A nanobody against an Acinetobacter DUF3887 domain-containing protein

The starting design is a nanobody that sits across a helical region and a strand of its target, a DUF3887 domain-containing protein from Acinetobacter. All structures and binding effects described here are computed predictions, with no laboratory measurement behind them.

Target sequence: MKMKLVALSAVMFLASCDQIGKQALNSVPDPSPEQEQVAQEVFNHLRHAEFDALTENFTPELQAKVSEKNNKKLKKLAKSLPQVDYKTKKIVSKHFTEAEGKPSEYKVSYEYAYPDNLVQYDVSFDKPAGSAKIHDINIQIFGK

Starting design: EVQLVESGGGLVQAGGSLRLSCVASGISFSVFARAWYRQPPGNERDWVATIKSGRTNYADSVKGRFTVSRDNAKNTLYLQMNSLEPEDTATYYCWDEFDEIWGQGTLVTVSS

In silico complex, binder last:
């Protein structure tokens, strides 16, 4: 529970709000080692159009959106990615959404920096330190 | 089977606004384009707007009045149409580059 309204006493409010603000900026955990490993493996499978290996780590719902008919489309995706090795990889965003009665979502955005492009790879899990099954993925390319 | 379903069309007075939606059932990657086209009565299908990795592009006739956007989590493409003119009357179609498929269209009628 956020303490915005409760933590607003004269001095404790100011200190609590500032400290809560800093904690909110740093509060979303990094993916677990298993989640990180799966995210990396899936990105490598996307780059190499490895359909069967790719879907092993998907939830059943995500698997249903990707069928064996998509082998041609997975090759199309692999071709859209830079054909050289990346220089750096880092997490650029973490977002955790949790509300009663709604599915939780833990979204991690990776930036793969290439000589001429930035590739943003988004991967969603159920929660920090939760299952390593992937609920959703996305790819964006920026630059030349 | 992957499908695109447009909605939000209807009758609107000139100067009015509408927001079209296009929901897709398949997996979506923002690195591939999603686009809006339109077919005025008795005419060819014309390009309207495209979004690809957050980059947007517009036909000159709609620039400044229409905004394309995408919500990848909902697998939904939007077209916000403002300052509508009678010449905007058309069936609007969603197109997906990844699956190379079209929706069935939604009719927009702009009365003067």
């Amino acid at each position: 529970m956020k303490m915005k309204l409760v933590a607003l006493s004269a001095v404790m409010f100011l200190a609590s709000c500032d400290q809560i603000g800093k904690q909110a900026l740093n509060s979303v955990p990094d993916p677990s080692p298993e989640q990180e490993q799966v995210a990396q493996e899936v990105f490598n499978h996307l780059r190499h159009a490895e359909f069967d290996a790719l879907t092993e780590n998907f939830t059943p719902e995500l698997q249903a959106k990707v069928s064996e008919k998509n082998n041609k489309k997975l090759k199309k995706l692999a071709k859209s990615l830079p054909q050289v090795d990346y220089k750096t990889k880092k997490i650029v965003s973490k977002h955790f959404t949790e509300a009663e009665g709604k599915p939780s979502e833990y979204k991690v955005s990776y930036e793969y920096a290439y000589p001429d492009n930035l590739v943003q790879y988004d991967v969603s899990f159920d929660k920090p330190a939760g299952s390593a099954k992937i609920h959703d993925i996305n790819i964006q390319i920026f630059g030349k | 089977e992957v499908q695109l379903v447009e909605s939000g069309g209807g009758l609107v007075q000139a100067g009015g606004s509408l927001r079209l939606s296009c929901v897709a059932s398949g997996i979506s990657f923002s690195v591939f384009a999603r686009a809006w086209y339109r077919q005025p009565p008795g005419n060819e299908r014309d390009w309207v707007a495209t979004i690809k990795s957050g980059r947007t592009n517009y036909a000159d006739s709609v620039k400044g009045r229409f905004t394309v956007s995408r919500d990848n989590a909902k697998n939904t493409l939007y077209l916000q149409m403002n300052s509508l003119e009678p010449e905007d009357t058309a069936t609007y179609y969603c197109w997906d580059e990844f699956d190379e498929i079209w929706g069935q269209g939604t009719l927009v009628t702009v009365s003067s």

Numbering runs sequentially along each chain, not by an antibody scheme. In the binder's CDR1, S30 and V31 pair backbone to backbone with target I139, while I27, F29 and F32 rest against a largely hydrophobic surface including target V66, L77 and I137. CDR2 residues S53 and R55 hydrogen-bond to the backbone of target I141. In CDR3, F98 lies against target K73, and D99 and E100 form salt bridges with target K73 and K76, respectively.

Each round makes replacements in the working design, the best binder so far, and is compared with it.

Q: In round 1, what does S53L/F98Y do?

A: It is predicted to diminish binding greatly, and the starting design stays. Leucine removes the hydroxyl of S53, which bonded to target I141, while tyrosine adds one to the ring beside target K73. The model cannot place the variant reliably, so neither replacement can be singled out.

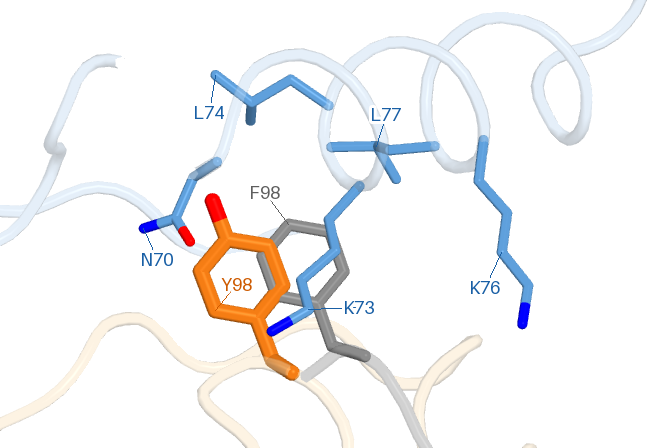
F98Y is shown near target N70, K73 and L74, with the old side chain gray, the new one orange and target residues blue. Throughout, dashed lines are the polar contacts of just the one model drawn; the text follows the consensus of the predictions, so the two can differ.

Q: How does F29V/F32T fare in round 2?

A: The variant is far less likely to bind, by the model, and is dropped. F29 lay against target L77 and I137 through I139, and F32 against target K76, L77 and S80. No dependable pose emerges, but the smaller side chains plausibly leave this surface poorly covered.

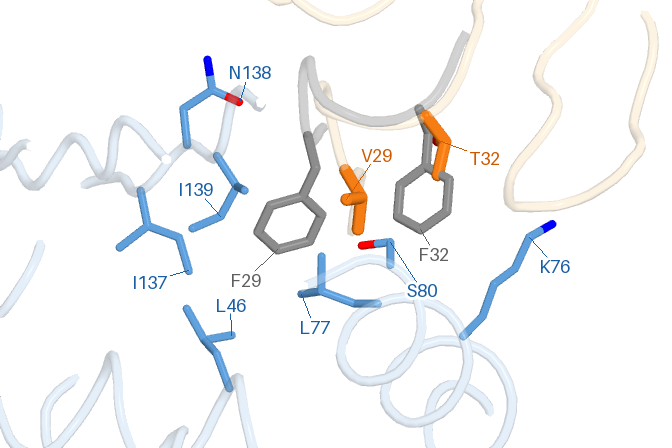
F29V/F32T is overlaid on the earlier pose, near target L77, S80 and I137.

Q: Round 3 tries S30N/A33P/K52R/R55S. What follows?

A: Binding is predicted to weaken sharply, so nothing is kept. S30 bonded to target N138 and I139, and R55 to target I141, whereas A33 and K52 had no lasting contact. Proline might distort the end of CDR1, but with placement uncertain the cause is unresolved.

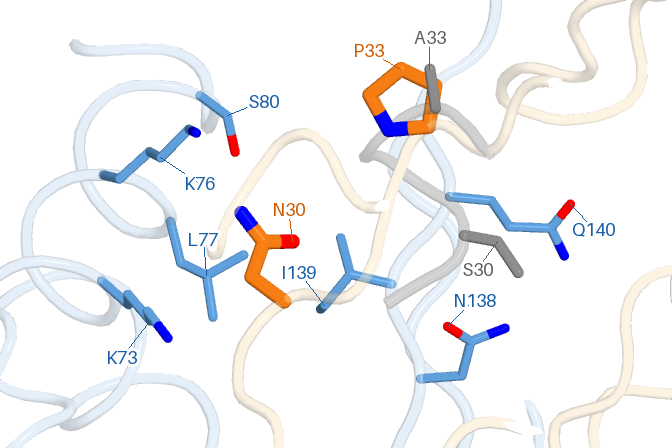
S30N/A33P is overlaid on the earlier pose, near target L77, N138 and I139.

Q: What comes of S30N/G54D in round 4?

A: It is inferior by the score and is set aside. N30 keeps the backbone pairing with target I139 and trades the bonds to target N138 for one to the backbone of target I141. D54 reaches target F142, where glycine only grazed target Q140. Elsewhere, I27 loses contact with target I137, S53 with target Q140 and D99 its packing on target K73, which may outweigh the gains.

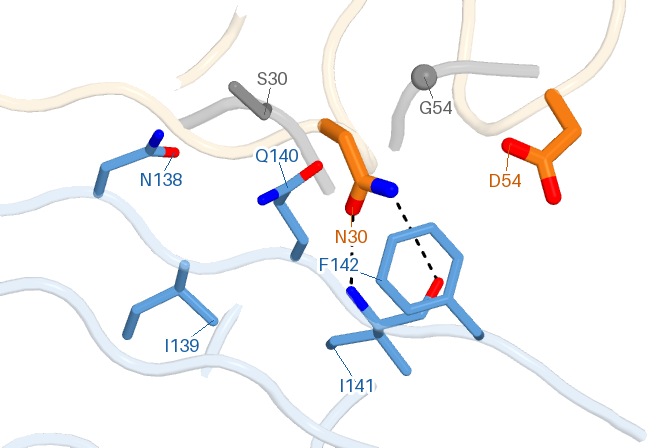
S30N/G54D is shown along target N138 through F142.

Q: What is the effect of E97Q/D99W in round 5?

A: The model rates it much less likely to bind, and it is discarded without a settled pose. E97 bonded to target K76 through its backbone, and D99 paired with target K73. Removing these negative charges probably suits the lysine-rich helix poorly, though tryptophan's bulk could also matter.

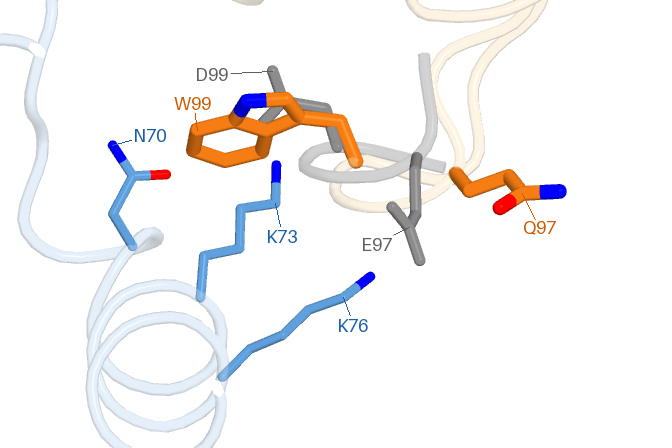
E97Q/D99W is overlaid on the earlier pose, beside target N70, K73 and K76.

Q: How does S28P/G54N compare in round 6?

A: It is far inferior by the score and is not adopted. S28 only brushed target I137 and N138, and G54 target Q140, so the old contacts explain little. The variant's position is uncertain; proline's rigidity or the loss of glycine's flexibility may disturb the loops.

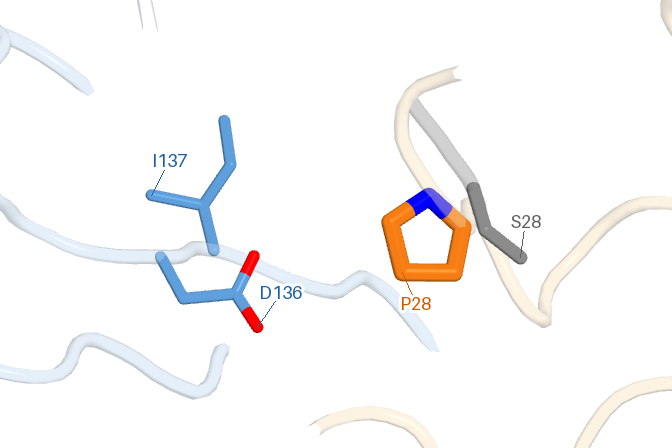
S28P is shown near target D136 and I137.

Q: Round 7 introduces G26W/R55W. What happens?

A: The pair is predicted to weaken binding and is dropped. W26 lies against target K65 and N70, where glycine hardly reached K65, and F98 gains contact with target K76. W55, however, loses arginine's bond to target I141 and finds no stable partner. The added contact apparently falls short of compensating.

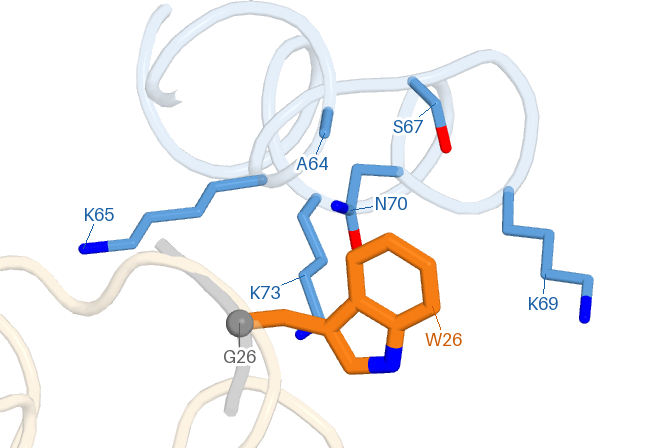
G26W is shown near target K65, K69 and N70.

Q: What does G54M/E97Y do in round 8?

A: Predicted binding diminishes steeply, leaving the starting design in place. Methionine adds bulk where glycine skimmed target Q140, and tyrosine removes an acid near target K76. Either could be costly, and the model offers no trustworthy pose to distinguish them.

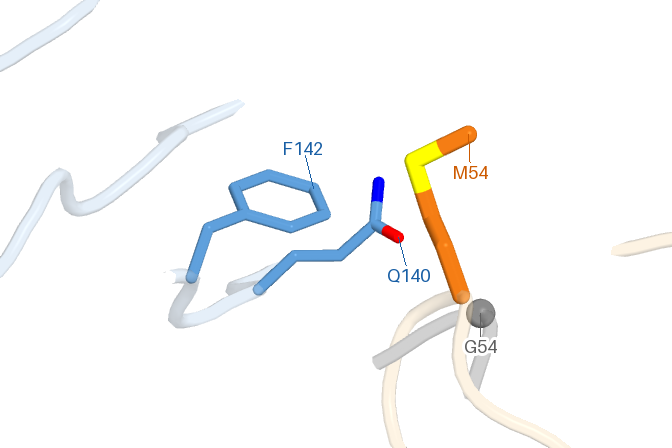
G54M is overlaid on the earlier pose, beside target Q140 and F142.

Q: What results from G26A/I27L/S30N/F98Y in round 9?

A: This combination is predicted to strengthen binding and becomes the working design. The pose shifts. Where F98 met only target K73, Y98 lies against target N70, K73 and L74 and hydrogen-bonds to the backbone of target K65. L27 moves from target V66 and I137 to L62 and K65, and A26 has no steady contact. N30 again exchanges the bonds to target N138 for one to target I141.

Binder S28 takes up backbone pairing with target I139 as V31 lets go, and S25 gains a backbone bond to target K65. The gain may come from anchoring both helix and strand in this new arrangement. Since F98Y and S30N each appeared in losing variants, their value probably depends on the accompanying replacements.

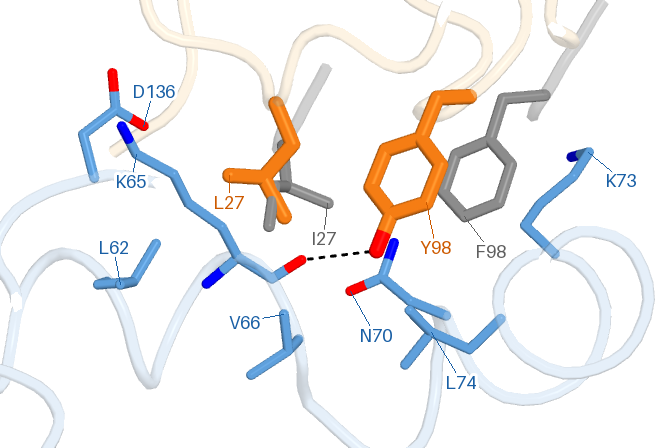
I27L/F98Y is shown among target L62, K65, N70, K73 and L74.

Q: Round 10 applies L27I/Y98F. How does it fare?

A: It is much inferior by the score, so L27 and Y98 stay. I27 keeps leucine's contacts and adds target V66 and I137. F98 keeps tyrosine's packing but lacks the hydroxyl that bonded to target K65. That bond is a likely explanation, although the simultaneous change at 27 prevents a clean test.

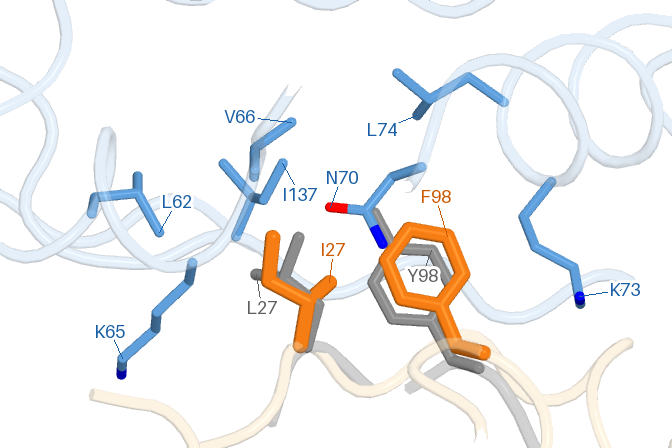
L27I/Y98F is shown near target K65, V66, K73 and I137.

Q: What about S28N/V31L/F32S/E100K in round 11?

A: By the model, it is far less likely to bind, and it is discarded with no clear pose. S28 paired with target I139, V31 touched target S80 and I141, and F32 covered target K73 and K76. Besides stripping that ring, the variant turns E100's salt bridge with target K73 into a possible repulsion.

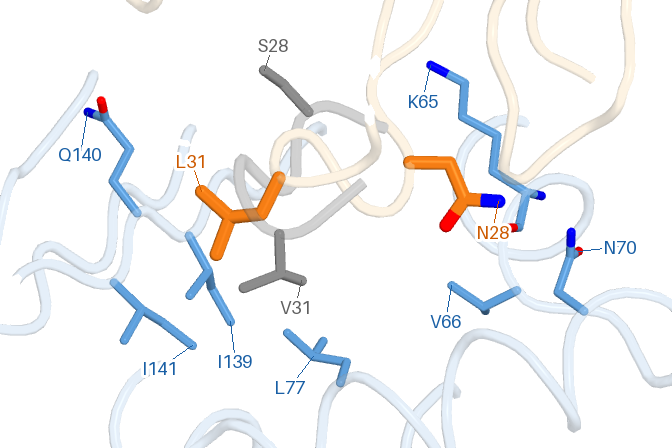
S28N/V31L is overlaid on the earlier pose, near target L77, I139 and I141.

Q: In round 12, how does L27I/F29M/Y98L/D99G compare?

A: A large loss of binding is predicted, and the working design holds. The variant gives up F29's ring against target L77, I137 and I139, Y98's hydroxyl at target K65 and D99's carboxylate near target N70. These losses may add up, though the predicted complex is too uncertain to confirm it.

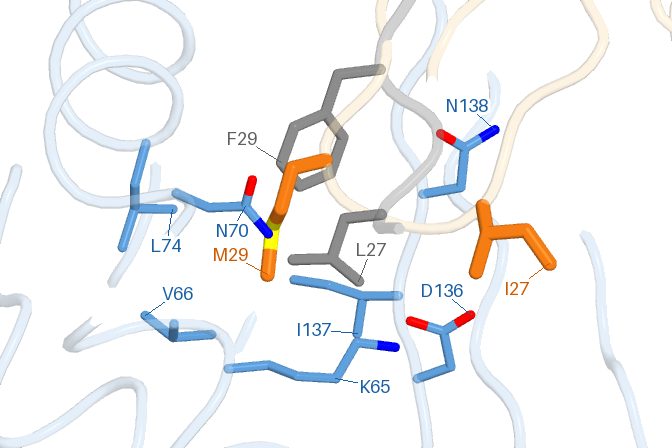
L27I/F29M is shown near target V66, L74 and I137.

Q: What does L27Y/S28I/N30V/F32W bring in round 13?

A: It is predicted to weaken binding severely and is not carried forward. Larger rings replace L27, by target L62 and K65, and F32, by target K73 and K76. Branched hydrophobic residues replace S28 and N30, both paired with target I139. Crowding is conceivable, but no reliable placement is found.

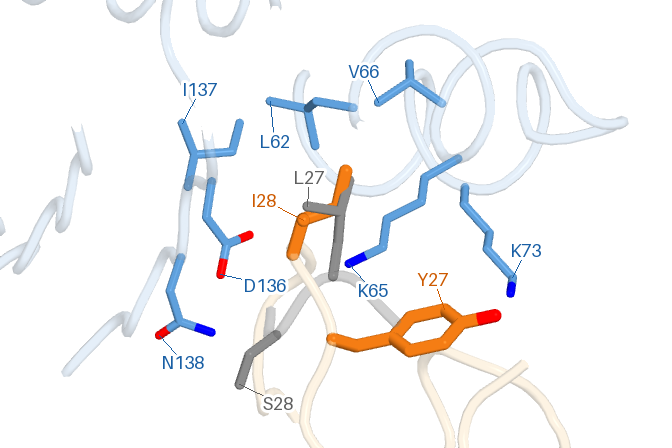
L27Y/S28I is shown near target L62, K65, I137 and N138.

Q: Round 14 tests F29G/F32Y/E97D/D99E. What is the result?

A: The variant is far inferior by the score and is dropped, its pose unresolved. The acids that bonded to target K73 and N70 keep their charge but change length, and F32 gains a hydroxyl. The most drastic change, and a plausible cause, is removing F29's side chain from target L77, I137 and I139.

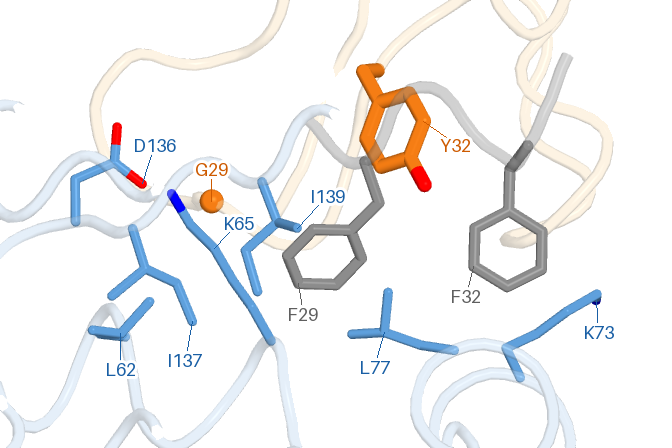
F29G/F32Y is overlaid on the earlier pose, near target K73, L77 and I137.

Q: How does L27W/F29L/N30Q/Y98Q do in round 15?

A: The model finds it much less likely to bind, so it is set aside. In a shifted pose, W27 adds contact with target V66 and I137 and bonds to the backbones of target K65 and I137. However, L29 loses target L77 and I139, Q30 loses asparagine's bonds to target I139 and I141, and Q98 retains only target K73. Backbone pairing with target I139 passes back to V31. Extra contact at 27 seems unable to offset the losses.

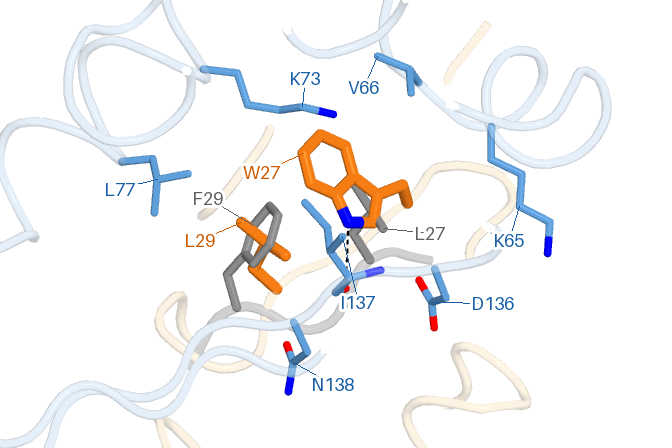
L27W/F29L is shown near target K65, V66, L77 and I137.

Q: What does S28G/S53L do in round 16?

A: It is predicted to boost binding and becomes the working design. G28 gives up serine's backbone pairing with target I139 and only grazes target N138. L53 brushes target I141, where serine had no steady contact. V31 gains target L77, while L27 loses target L62.

These contacts do not readily explain the gain, though glycine may let CDR1 settle differently. S53L was also part of round 1, when serine still bonded to the target, so the shifted pose may have made it easier to replace.

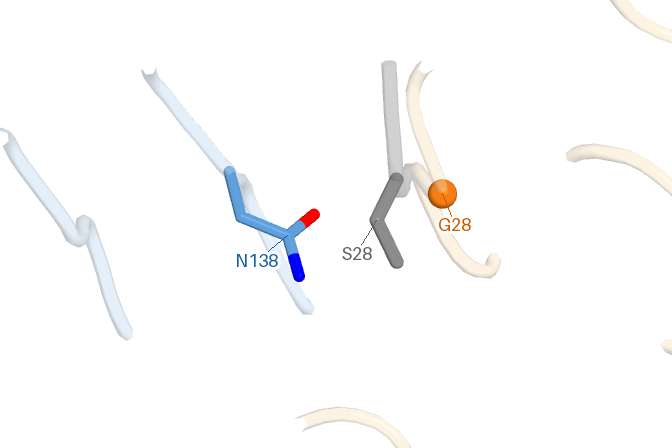
S28G is shown beside target N138.

Q: What comes of L27D/N30Q/Y98M/D99L in round 17?

A: Binding is predicted to diminish markedly, and the working design is retained. Aspartate puts a charge where L27 rested against target K65, glutamine lengthens N30 beside the target strand, and methionine and leucine remove the polar groups of Y98 and D99 near target K65 and N70. Lost hydrogen bonds may contribute, but the pose is too doubtful to say.

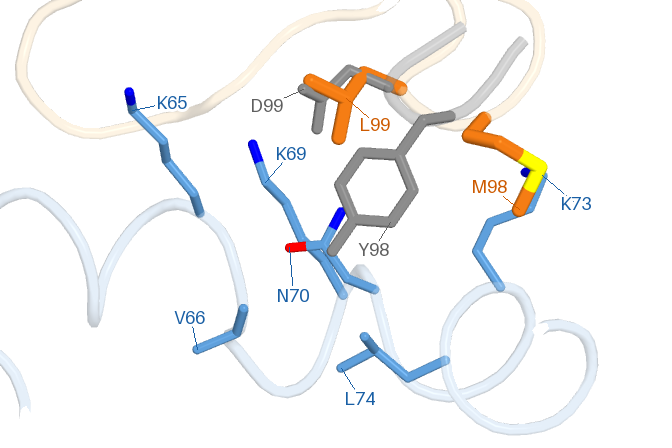
Y98M/D99L is overlaid on the earlier pose, near target K65, N70 and K73.

The best design overall comes from round 16 and carries G26A/I27L/S28G/S30N/S53L/F98Y. It is far more likely to bind than the starting design, by the model, and its interface is predicted with confidence.

Final design: EVQLVESGGGLVQAGGSLRLSCVASALGFNVFARAWYRQPPGNERDWVATIKLGRTNYADSVKGRFTVSRDNAKNTLYLQMNSLEPEDTATYYCWDEYDEIWGQGTLVTVSS

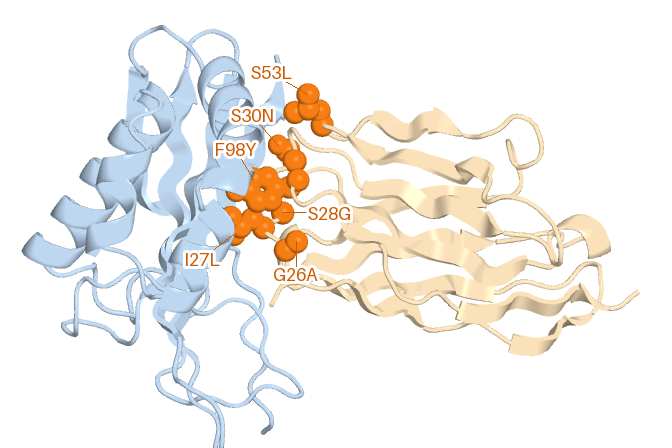
The whole final complex is shown with the target pale blue, the binder pale orange and the side chains that differ from the start as orange spheres.

The predictions favor a binder that holds the target's helical region and strand together. In CDR1, they favor phenylalanine at 29 against target L77, I137 and I139, valine at 31 against target L77 and I141, and phenylalanine at 32 against target K73, K76 and L77. Asparagine at 30 bonds to the backbones of target I139 and I141, with framework N72 bonding to target Q140. Leucine at 27 meets target K65, and glycine at 28 is favored together with leucine at 53.

In CDR3, they favor tyrosine at 98, its ring along target N70, K73 and L74 and its hydroxyl within reach of the K65 backbone. Acids flank it: E97 pairs with target K76, D99 bonds to target N70 and E100 pairs with target K73.

The predictions argue against replacing F29, F32 or Y98, removing those acids, adding a side chain at 54, or introducing bulk at 26 or 27 at the expense of other contacts. Because every round combined replacements, these preferences are inferences that may hold only in this setting.